User: The target is the phosphatidylglycerol/phosphatidylinositol transfer protein from Rhizophagus.

Target sequence: MPYRISNIITVSIQPDPPLANQPAIFTISGTLKTGVITTGSKLVIFVLDNNGNTLGEALTDDICSFPGMTCPANYFSLIRKVQILNLPATYSFVVQILDASGKTLGCSLGTVTGTN

Starting antibody Fv, numbered sequentially along each chain: VH: QVQLVQSGAEVKKPGASVKVSCKASGYNFMLSENSWVRQAPGQGIEWMGWIKALYKLDNYAQKVQGRVTMTTDRSTSTAYMDLRSLRSDDTAVYYCARQGGPIIPIFYEDYGKYVWGQGTTVTVSS VL: DVVMTQSPLSLPVTLGQPASISCRSSQSLVDFDGDSDLNWFQQRPGQSPRRLIYKASNRASGVPDRFSGSGSGTDFTLKISRVEAEDVGFYYCMQTYSASYTFGGGTKVEIK

Computed backbone of the complex, before any changes:
């Protein structure tokens, strides 16, 4: 059962929905209510099928290395190109912000349906 | 049913290494943290480290930093703890455990399914 | 590392009477969602530990309702409202707020 927690992360995807075997542009932004983005803080993107199983590996990036980021910061504004591969008709993208130690600072989940 | 099944007891000499396995079943291995702890005879519980397989992130207790490596095998849902340069004070029961809660915050989580393995006795003697 | 201090170290109790175990952390365990990342475990003689309480006050599935946790921030308490013979063993608090987890020193509960 998909469940969405998105209290501090805004995600937009272009194209929406993503097209199989083409890149998609994720625009990820927000402001932390608590905590700070520092060197080693991470952006994580991964995919779940409709049974909640992970598909492939997670994409993990250092937030402070993104163009336009100056750390330390309590805000983030990130643009990430993601190569979309073969995905089932229903799946979910999970986008997370982690601190340097791997603790979750925020999480967003979006479900895509109906596009074989 | 959720369970963690560990490899059998080991007897080692000082300076050797030991690799303990922990096979998981009944839950999403990749969306969970695998943690390792140990308990020396007659003593309390000591955390050794964790691995978050999906992120390929690990973190080790300072006391064992540099001597321990934790890995996972996604295809068999198995976690491993490799402890090197063994000393007599490494004699303990080693447990793997599902801890740290879900990697994805969810509305409901049954923490009764956050179980520990049966333990693996490692004896280090000259 | 976050230091976890448990008291008492030994707790002899009378069957049917309440028991209380204290755990104090060297820093606040309140995470970004407002919960305190404090856990309580029971280890019966000869057994692996099992979880009793998570996020300071939530009882894990299958744990009898005579067990309760309270507290927030740095001061936490595990209570057993009516001690039974099966409650003998060791009890540990553990924090998962920090990336490096730490346990309290443990409390031995035994029937006097």
């Amino acid at each position: 059962m998909p469940y969405r927690i998105s209290n501090i992360i805004t995600v937009s995807i272009q194209p929406d929905p993503p097209l199989a075997n083409q890149p998609a542009i994720f625009t990820i932004s927000g402001t932390l209510k608590t905590g700070v983005i520092t060197t080693g803080s991470k952006l994580v993107i991964f995919v779940l099928d409709n049974n909640g199983n992970t598909l492939g590996e997670a994409l993990t990036d250092d937030i402070c290395s993104f163009p336009g980021m100056t750390c330390p910061a309590n805000y983030f504004s990130l643009i990430r190109k993601v190569q979309i591969l073969n995905l089932p008709a229903t799946y979910s993208f999970v986008v997370q912000i982690l601190d340097a130690s791997g603790k979750t600072l925020g999480c967003s989940l979006g479900t895509v349906t109906g596009t074989n | 049913q959720v369970q963690l099944v560990q490899s059998g007891a080991e007897v080692k000499k000082p300076g050797a290494s030991v690799k303990v396995s922990c096979k998981a079943s009944g839950y999403n291995f990749m969306l969970s943290e695998n943690s390792w702890v140990r308990q020396a005879p007659g003593q309390g519980i000591e955390w050794m480290g964790w691995i978050k397989a999906l992120y390929k992130l690990d973190n080790y207790a300072q006391k064992v930093q540099g001597r321990v490596t934790m890995t996972t095998d996604r295809s068999t849902s198995t976690a491993y703890m490799d402890l090197r340069s063994l000393r007599s004070d490494d004699t303990a029961v080693y447990y793997c455990a599902r801890q740290g809660g879900p990697i994805i915050p969810i509305f409901y989580e049954d923490y009764g399914k956050y179980v520990w393995g049966q333990g693996t006795t490692v004896t280090v003697s000259s | 590392d976050v230091v976890m201090t448990q008291s008492p170290l030994s707790l002899p109790v009378t069957l049917g009477q309440p028991a209380s175990i204290s755990c104090r952390s060297s820093q606040s365990l309140v995470d970004f969602d407002g919960d305190s990342d404090l856990n309580w475990f029971q280890q019966r003689p000869g057994q692996s530990p099992r979880r009793l309480i998570y996020k300071a006050s939530n009882r894990a599935s299958g744990v009898p309702d005579r067990f309760s946790g309270s507290g927030s921030g740095t001061d936490f308490t595990l209570k057993i409202s009516r001690v039974e013979a099966e409650d003998v063993g060791f009890y540990y608090c553990m924090q998962t707020y920090s990336a490096s987890y730490t346990f309290g020193g443990g409390t031995k509960v035994e029937i006097k």

All structures and binding effects here are computed, not measured.

For the first trial, how does heavy Pro105 to Gly bind compared with the starting template?

Expert: It is predicted to bind more weakly. Proline in CDR-H3 rests against target Cys107, while glycine makes no lasting contact. The pose shifts, heavy Ile103 loses its backbone hydrogen bond to target Gln96, and heavy Ile104 leaves target Phe46 and Val94. Proline's rigidity probably holds these neighbours in place.

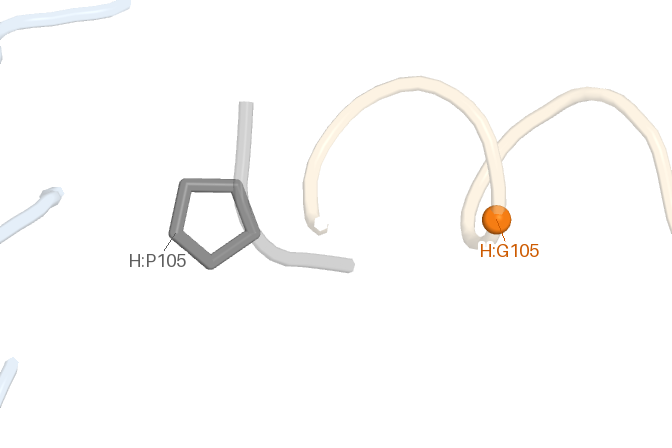
Heavy Pro105 to Gly, with the old binder overlaid on the new pose; close-ups show old side chains gray, new ones orange and any target residues blue. Here and below, any dashes link polar atoms that lie close in one sampled model; the description keeps to bonds found in a majority of the models.

User: Does heavy Tyr55 to Phe gain affinity?

Expert: No, predicted affinity is about unchanged. This CDR-H2 tyrosine lies against target Val44 and Leu98 and hydrogen-bonds to Gln96. Phenylalanine gives up the bond but touches those same strand residues plus Phe46, suggesting that the ring matters more than the hydroxyl. Tyrosine stays.

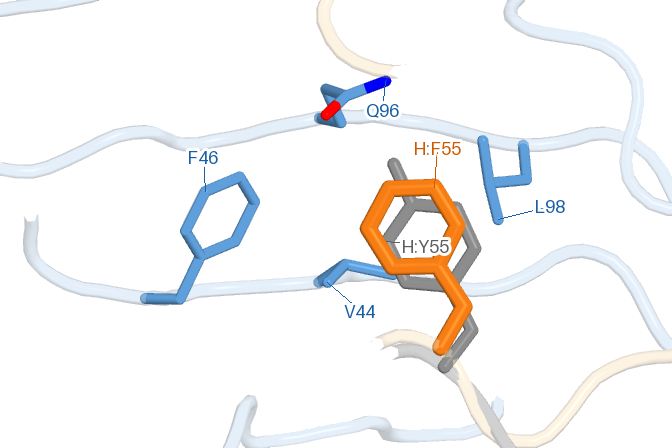
Heavy Tyr55 to Phe, with target Val44, Phe46, Gln96 and Leu98.

User: What does light Asp37 to Met do to affinity?

Expert: It leaves it roughly alone in the predictions. The CDR-L1 aspartate forms a salt bridge with target Lys103, and methionine finds no stable partner. Light Asp31 takes over the lysine and light Asp35 pairs with target Arg4, which may compensate. The template keeps aspartate.

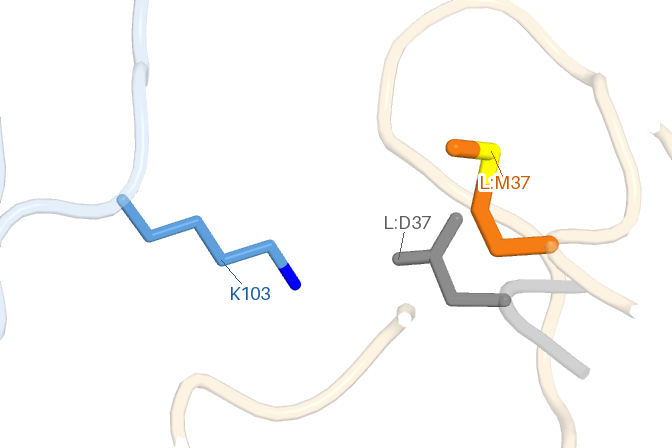
Light Asp37 to Met, with target Lys103.

User: If we make heavy Leu31 to Phe, do we lose affinity?

Expert: Yes, predicted affinity falls. Leucine in CDR-H1 meets target Leu48 and Thr54. Phenylalanine also reaches Phe46, but the pose moves, breaking the bond from heavy Ile103 to target Gln96 and parting heavy Ile104 from Phe46. The ring may be too bulky here, so leucine remains.

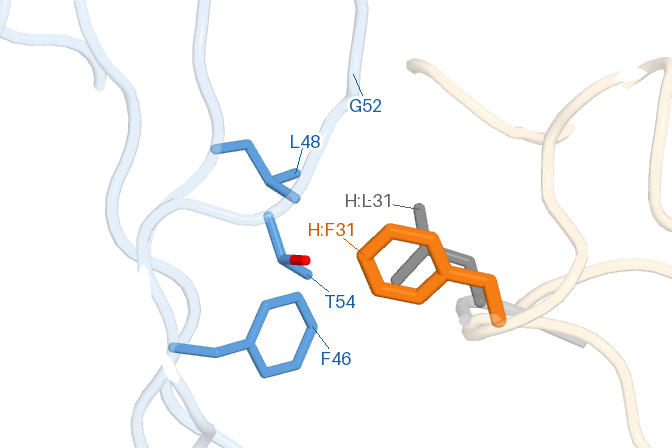
Heavy Leu31 to Phe, with target Phe46, Leu48, Gly52 and Thr54.

User: How does light Phe32 to Leu compare with the template?

Expert: It is predicted to bind more tightly and becomes the template. This CDR-L1 position moves from target Thr104 and Leu105 to the loop residues Thr34 and Gly35. Light Thr96 gains a backbone hydrogen bond to target Lys103, while light Tyr97 and Ala99 lose some packing. Reaching the Thr34 loop may help, though the contact changes are mixed.

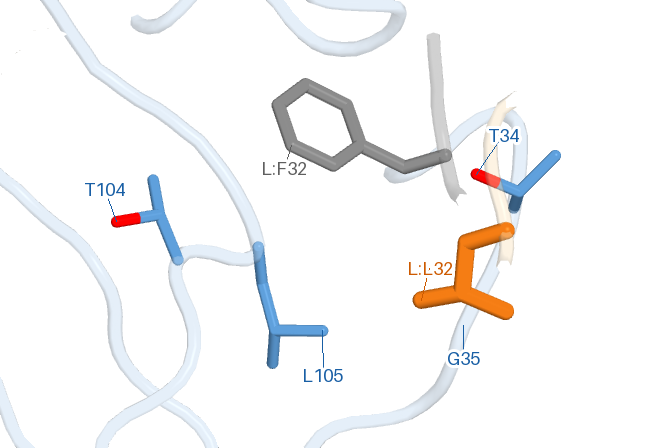
Light Phe32 to Leu, with target Thr34, Gly35, Thr104 and Leu105.

User: Is heavy Tyr55 to Arg an affinity gain?

Expert: No, it is predicted to bind far more weakly and is dropped. Tyrosine covers target Val44, Gln96 and Leu98, whereas the arginine variant cannot be placed reliably on the target. Since phenylalanine is tolerated, this largely nonpolar patch probably suits a neutral ring better than a flexible, charged side chain.

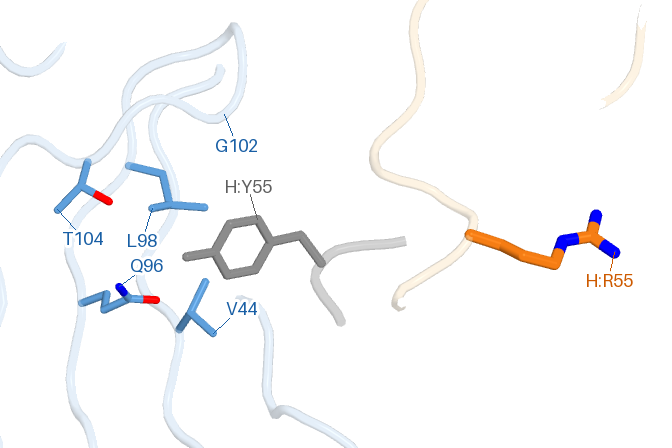
Heavy Tyr55 to Arg, overlaid on the earlier design's pose, with target Val44, Gln96, Leu98, Gly102 and Thr104.

User: What effect does heavy Ile106 to Leu have?

Expert: It leaves computed affinity much as it is. Isoleucine in CDR-H3 touches target Tyr3 and Ile5, while leucine settles against Cys107 and Leu109. This looks like an even trade of hydrophobic contacts, and isoleucine stays.

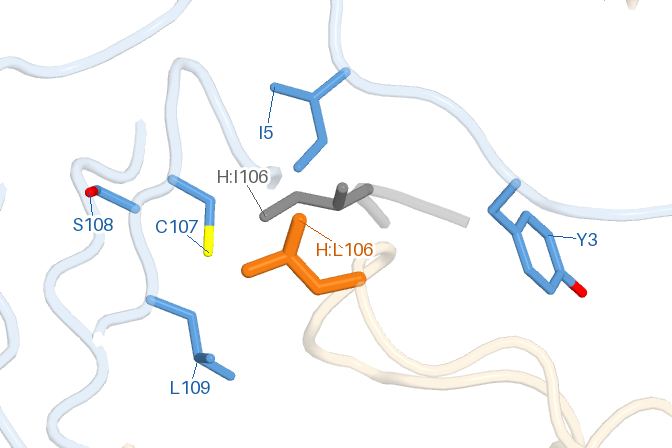
Heavy Ile106 to Leu, with target Tyr3, Ile5, Cys107, Ser108 and Leu109.

User: Does heavy Leu31 to Asp cost us affinity?

Expert: Yes, modelled affinity drops. In this template, leucine contacts target Phe46 and Thr54. Aspartate hydrogen-bonds to Thr54 but abandons Phe46, and heavy Asn28 loses its bond to the backbone of target Gly52. With phenylalanine also weaker, the site seems to prefer a medium-sized nonpolar residue, so leucine is retained.

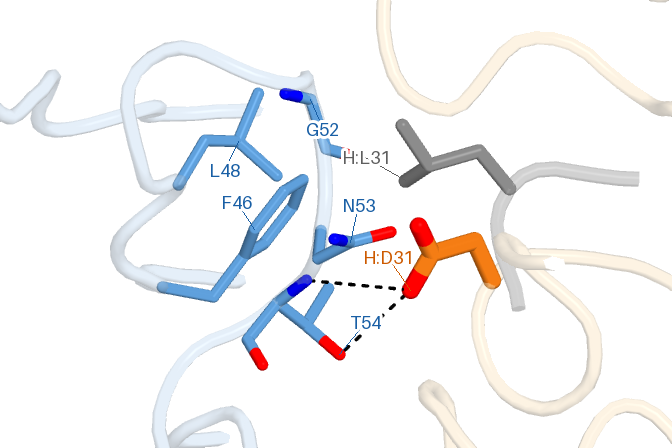
Heavy Leu31 to Asp, with target Phe46, Leu48, Gly52, Asn53 and Thr54.

User: How does the heavy Tyr108 to Phe variant bind?

Expert: It is predicted to bind about as the template does. The CDR-H3 tyrosine leans on target Pro2, and phenylalanine only grazes Met1 and Tyr3. The hydroxyl appears to contribute little at this end of the target, and the edit is not adopted.

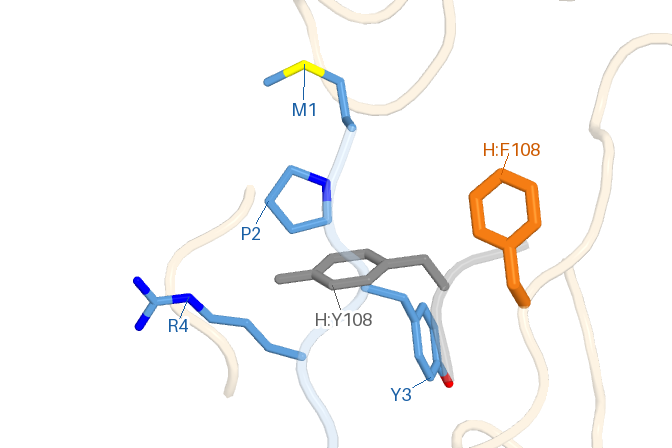
Heavy Tyr108 to Phe, with target Met1, Pro2, Tyr3 and Arg4.

User: Does heavy Lys52 to Arg improve affinity?

Expert: No, it reduces predicted affinity, so this CDR-H2 lysine stays. Both residues hydrogen-bond to the backbone of target Gly102. Elsewhere, light Leu32 trades target Gly35 for Leu105, and light Asp33 gains a salt bridge to target Arg4. These contacts do not explain the decline.

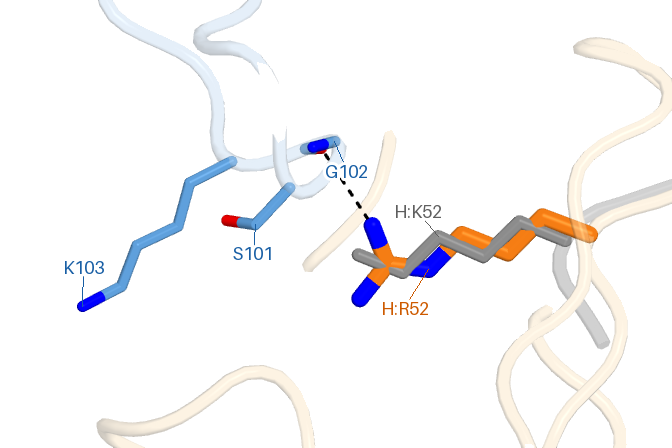
Heavy Lys52 to Arg, with target Ser101, Gly102 and Lys103.

User: What happens to affinity with heavy Asp58 to Thr?

Expert: It rises in the predictions, and the edit joins the template. Neither residue at this CDR-H2 position keeps contact with the target, though heavy Leu54 regains target Thr54 and light Asp33 now touches target Arg4. Any benefit is presumably indirect, perhaps through loop shape or the removed charge.

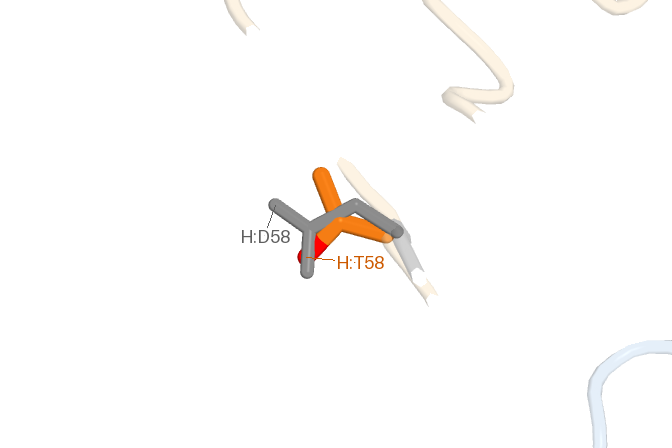
Heavy Asp58 to Thr, with no target residue near enough to draw.

User: With heavy Leu57 to Val, do we lose affinity?

Expert: Yes, computed affinity falls, and leucine is kept in CDR-H2. It only brushes target Gly102, while valine lies against target Lys42. Heavy Phe107 gains target Leu48, and light Leu32 loses target Gly35. No clear cause emerges from these changes.

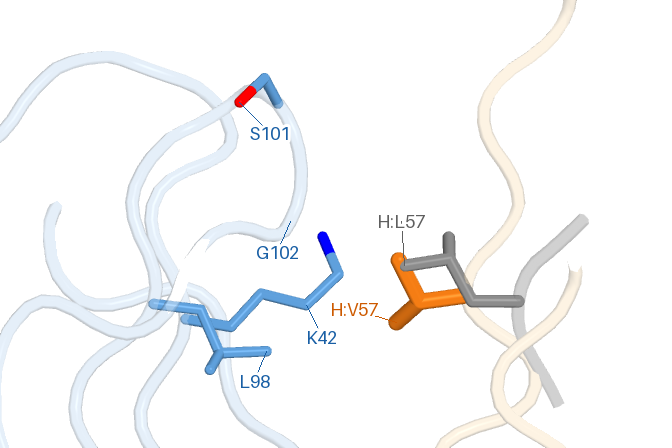
Heavy Leu57 to Val, with target Lys42, Leu98, Ser101 and Gly102.

User: How does light Leu32 to Asn compare?

Expert: Its predicted binding roughly matches the template's, so leucine stays. Asparagine keeps target Thr34 but lets go of Gly35. A polar residue doing as well suggests that leucine's hydrophobicity is not essential beside this loop.

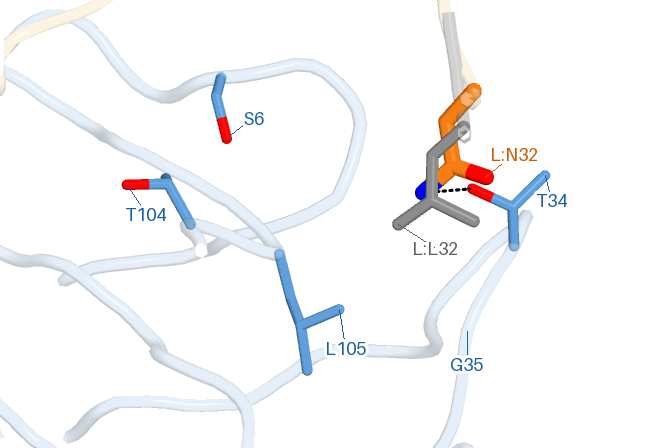
Light Leu32 to Asn, with target Ser6, Thr34, Gly35, Thr104 and Leu105.

User: Does light Leu32 to Tyr gain affinity?

Expert: Yes, predicted affinity improves, making this the template. Tyrosine keeps leucine's contacts with target Thr34 and Gly35 and recovers Thr104 and Leu105, which the original phenylalanine touched. It also hydrogen-bonds to target Asp99 and makes backbone hydrogen bonds with Ser6 and Thr34. Spanning both surfaces, with a hydroxyl that phenylalanine lacks, plausibly outweighs losses such as the bond from light Thr96 to target Lys103.

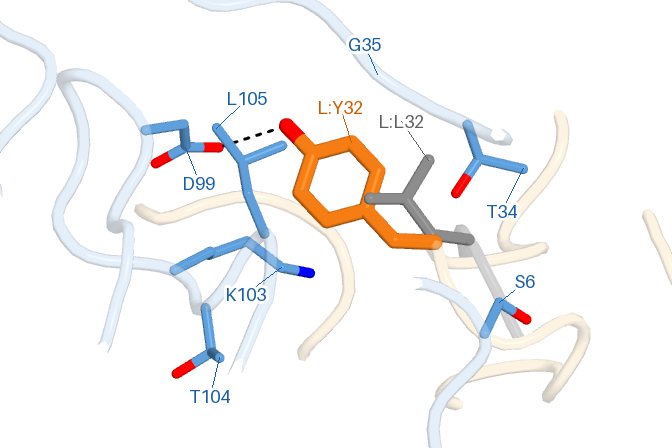
Light Leu32 to Tyr, with target Ser6, Thr34, Gly35, Asp99, Lys103, Thr104 and Leu105.

User: Which design is best overall?

Expert: This last template is predicted to bind far better than the start, with a confidently modelled interface. It carries heavy Asp58 to Thr and light Phe32 to Tyr, by way of leucine.

Final sequence: VH: QVQLVQSGAEVKKPGASVKVSCKASGYNFMLSENSWVRQAPGQGIEWMGWIKALYKLTNYAQKVQGRVTMTTDRSTSTAYMDLRSLRSDDTAVYYCARQGGPIIPIFYEDYGKYVWGQGTTVTVSS VL: DVVMTQSPLSLPVTLGQPASISCRSSQSLVDYDGDSDLNWFQQRPGQSPRRLIYKASNRASGVPDRFSGSGSGTDFTLKISRVEAEDVGFYYCMQTYSASYTFGGGTKVEIK

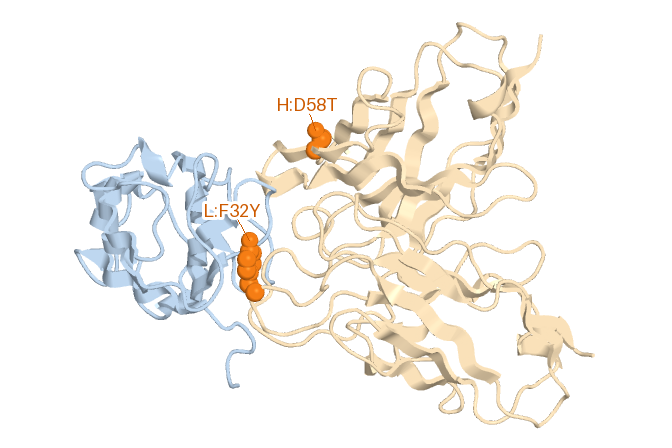
The final complex, with the target pale blue, the binder pale orange and side chains that differ from the start as orange spheres.

User: What does this target want from a binder?

Expert: The predictions favor nonpolar cover for its strands: an aromatic ring at heavy 55 over target Val44 and Leu98, and leucine at heavy 31 beside target Phe46 and Leu48. In CDR-H3, they favor proline at heavy 105, which probably steadies heavy Ile103 and Ile104 against the strands. At light 32 they prefer tyrosine, linking the target's Thr34 loop to Asp99 and Leu105. In CDR-H2, they favor Lys52, Leu57 and Thr58, for less clear reasons.

Heavy 106 and 108 tolerate the conservative edits tried, and the salt bridge from light Asp37 appears replaceable. The predictions argue against glycine at heavy 105, phenylalanine or aspartate at heavy 31, arginine at heavy 52, valine at heavy 57 and, most strongly, arginine at heavy 55.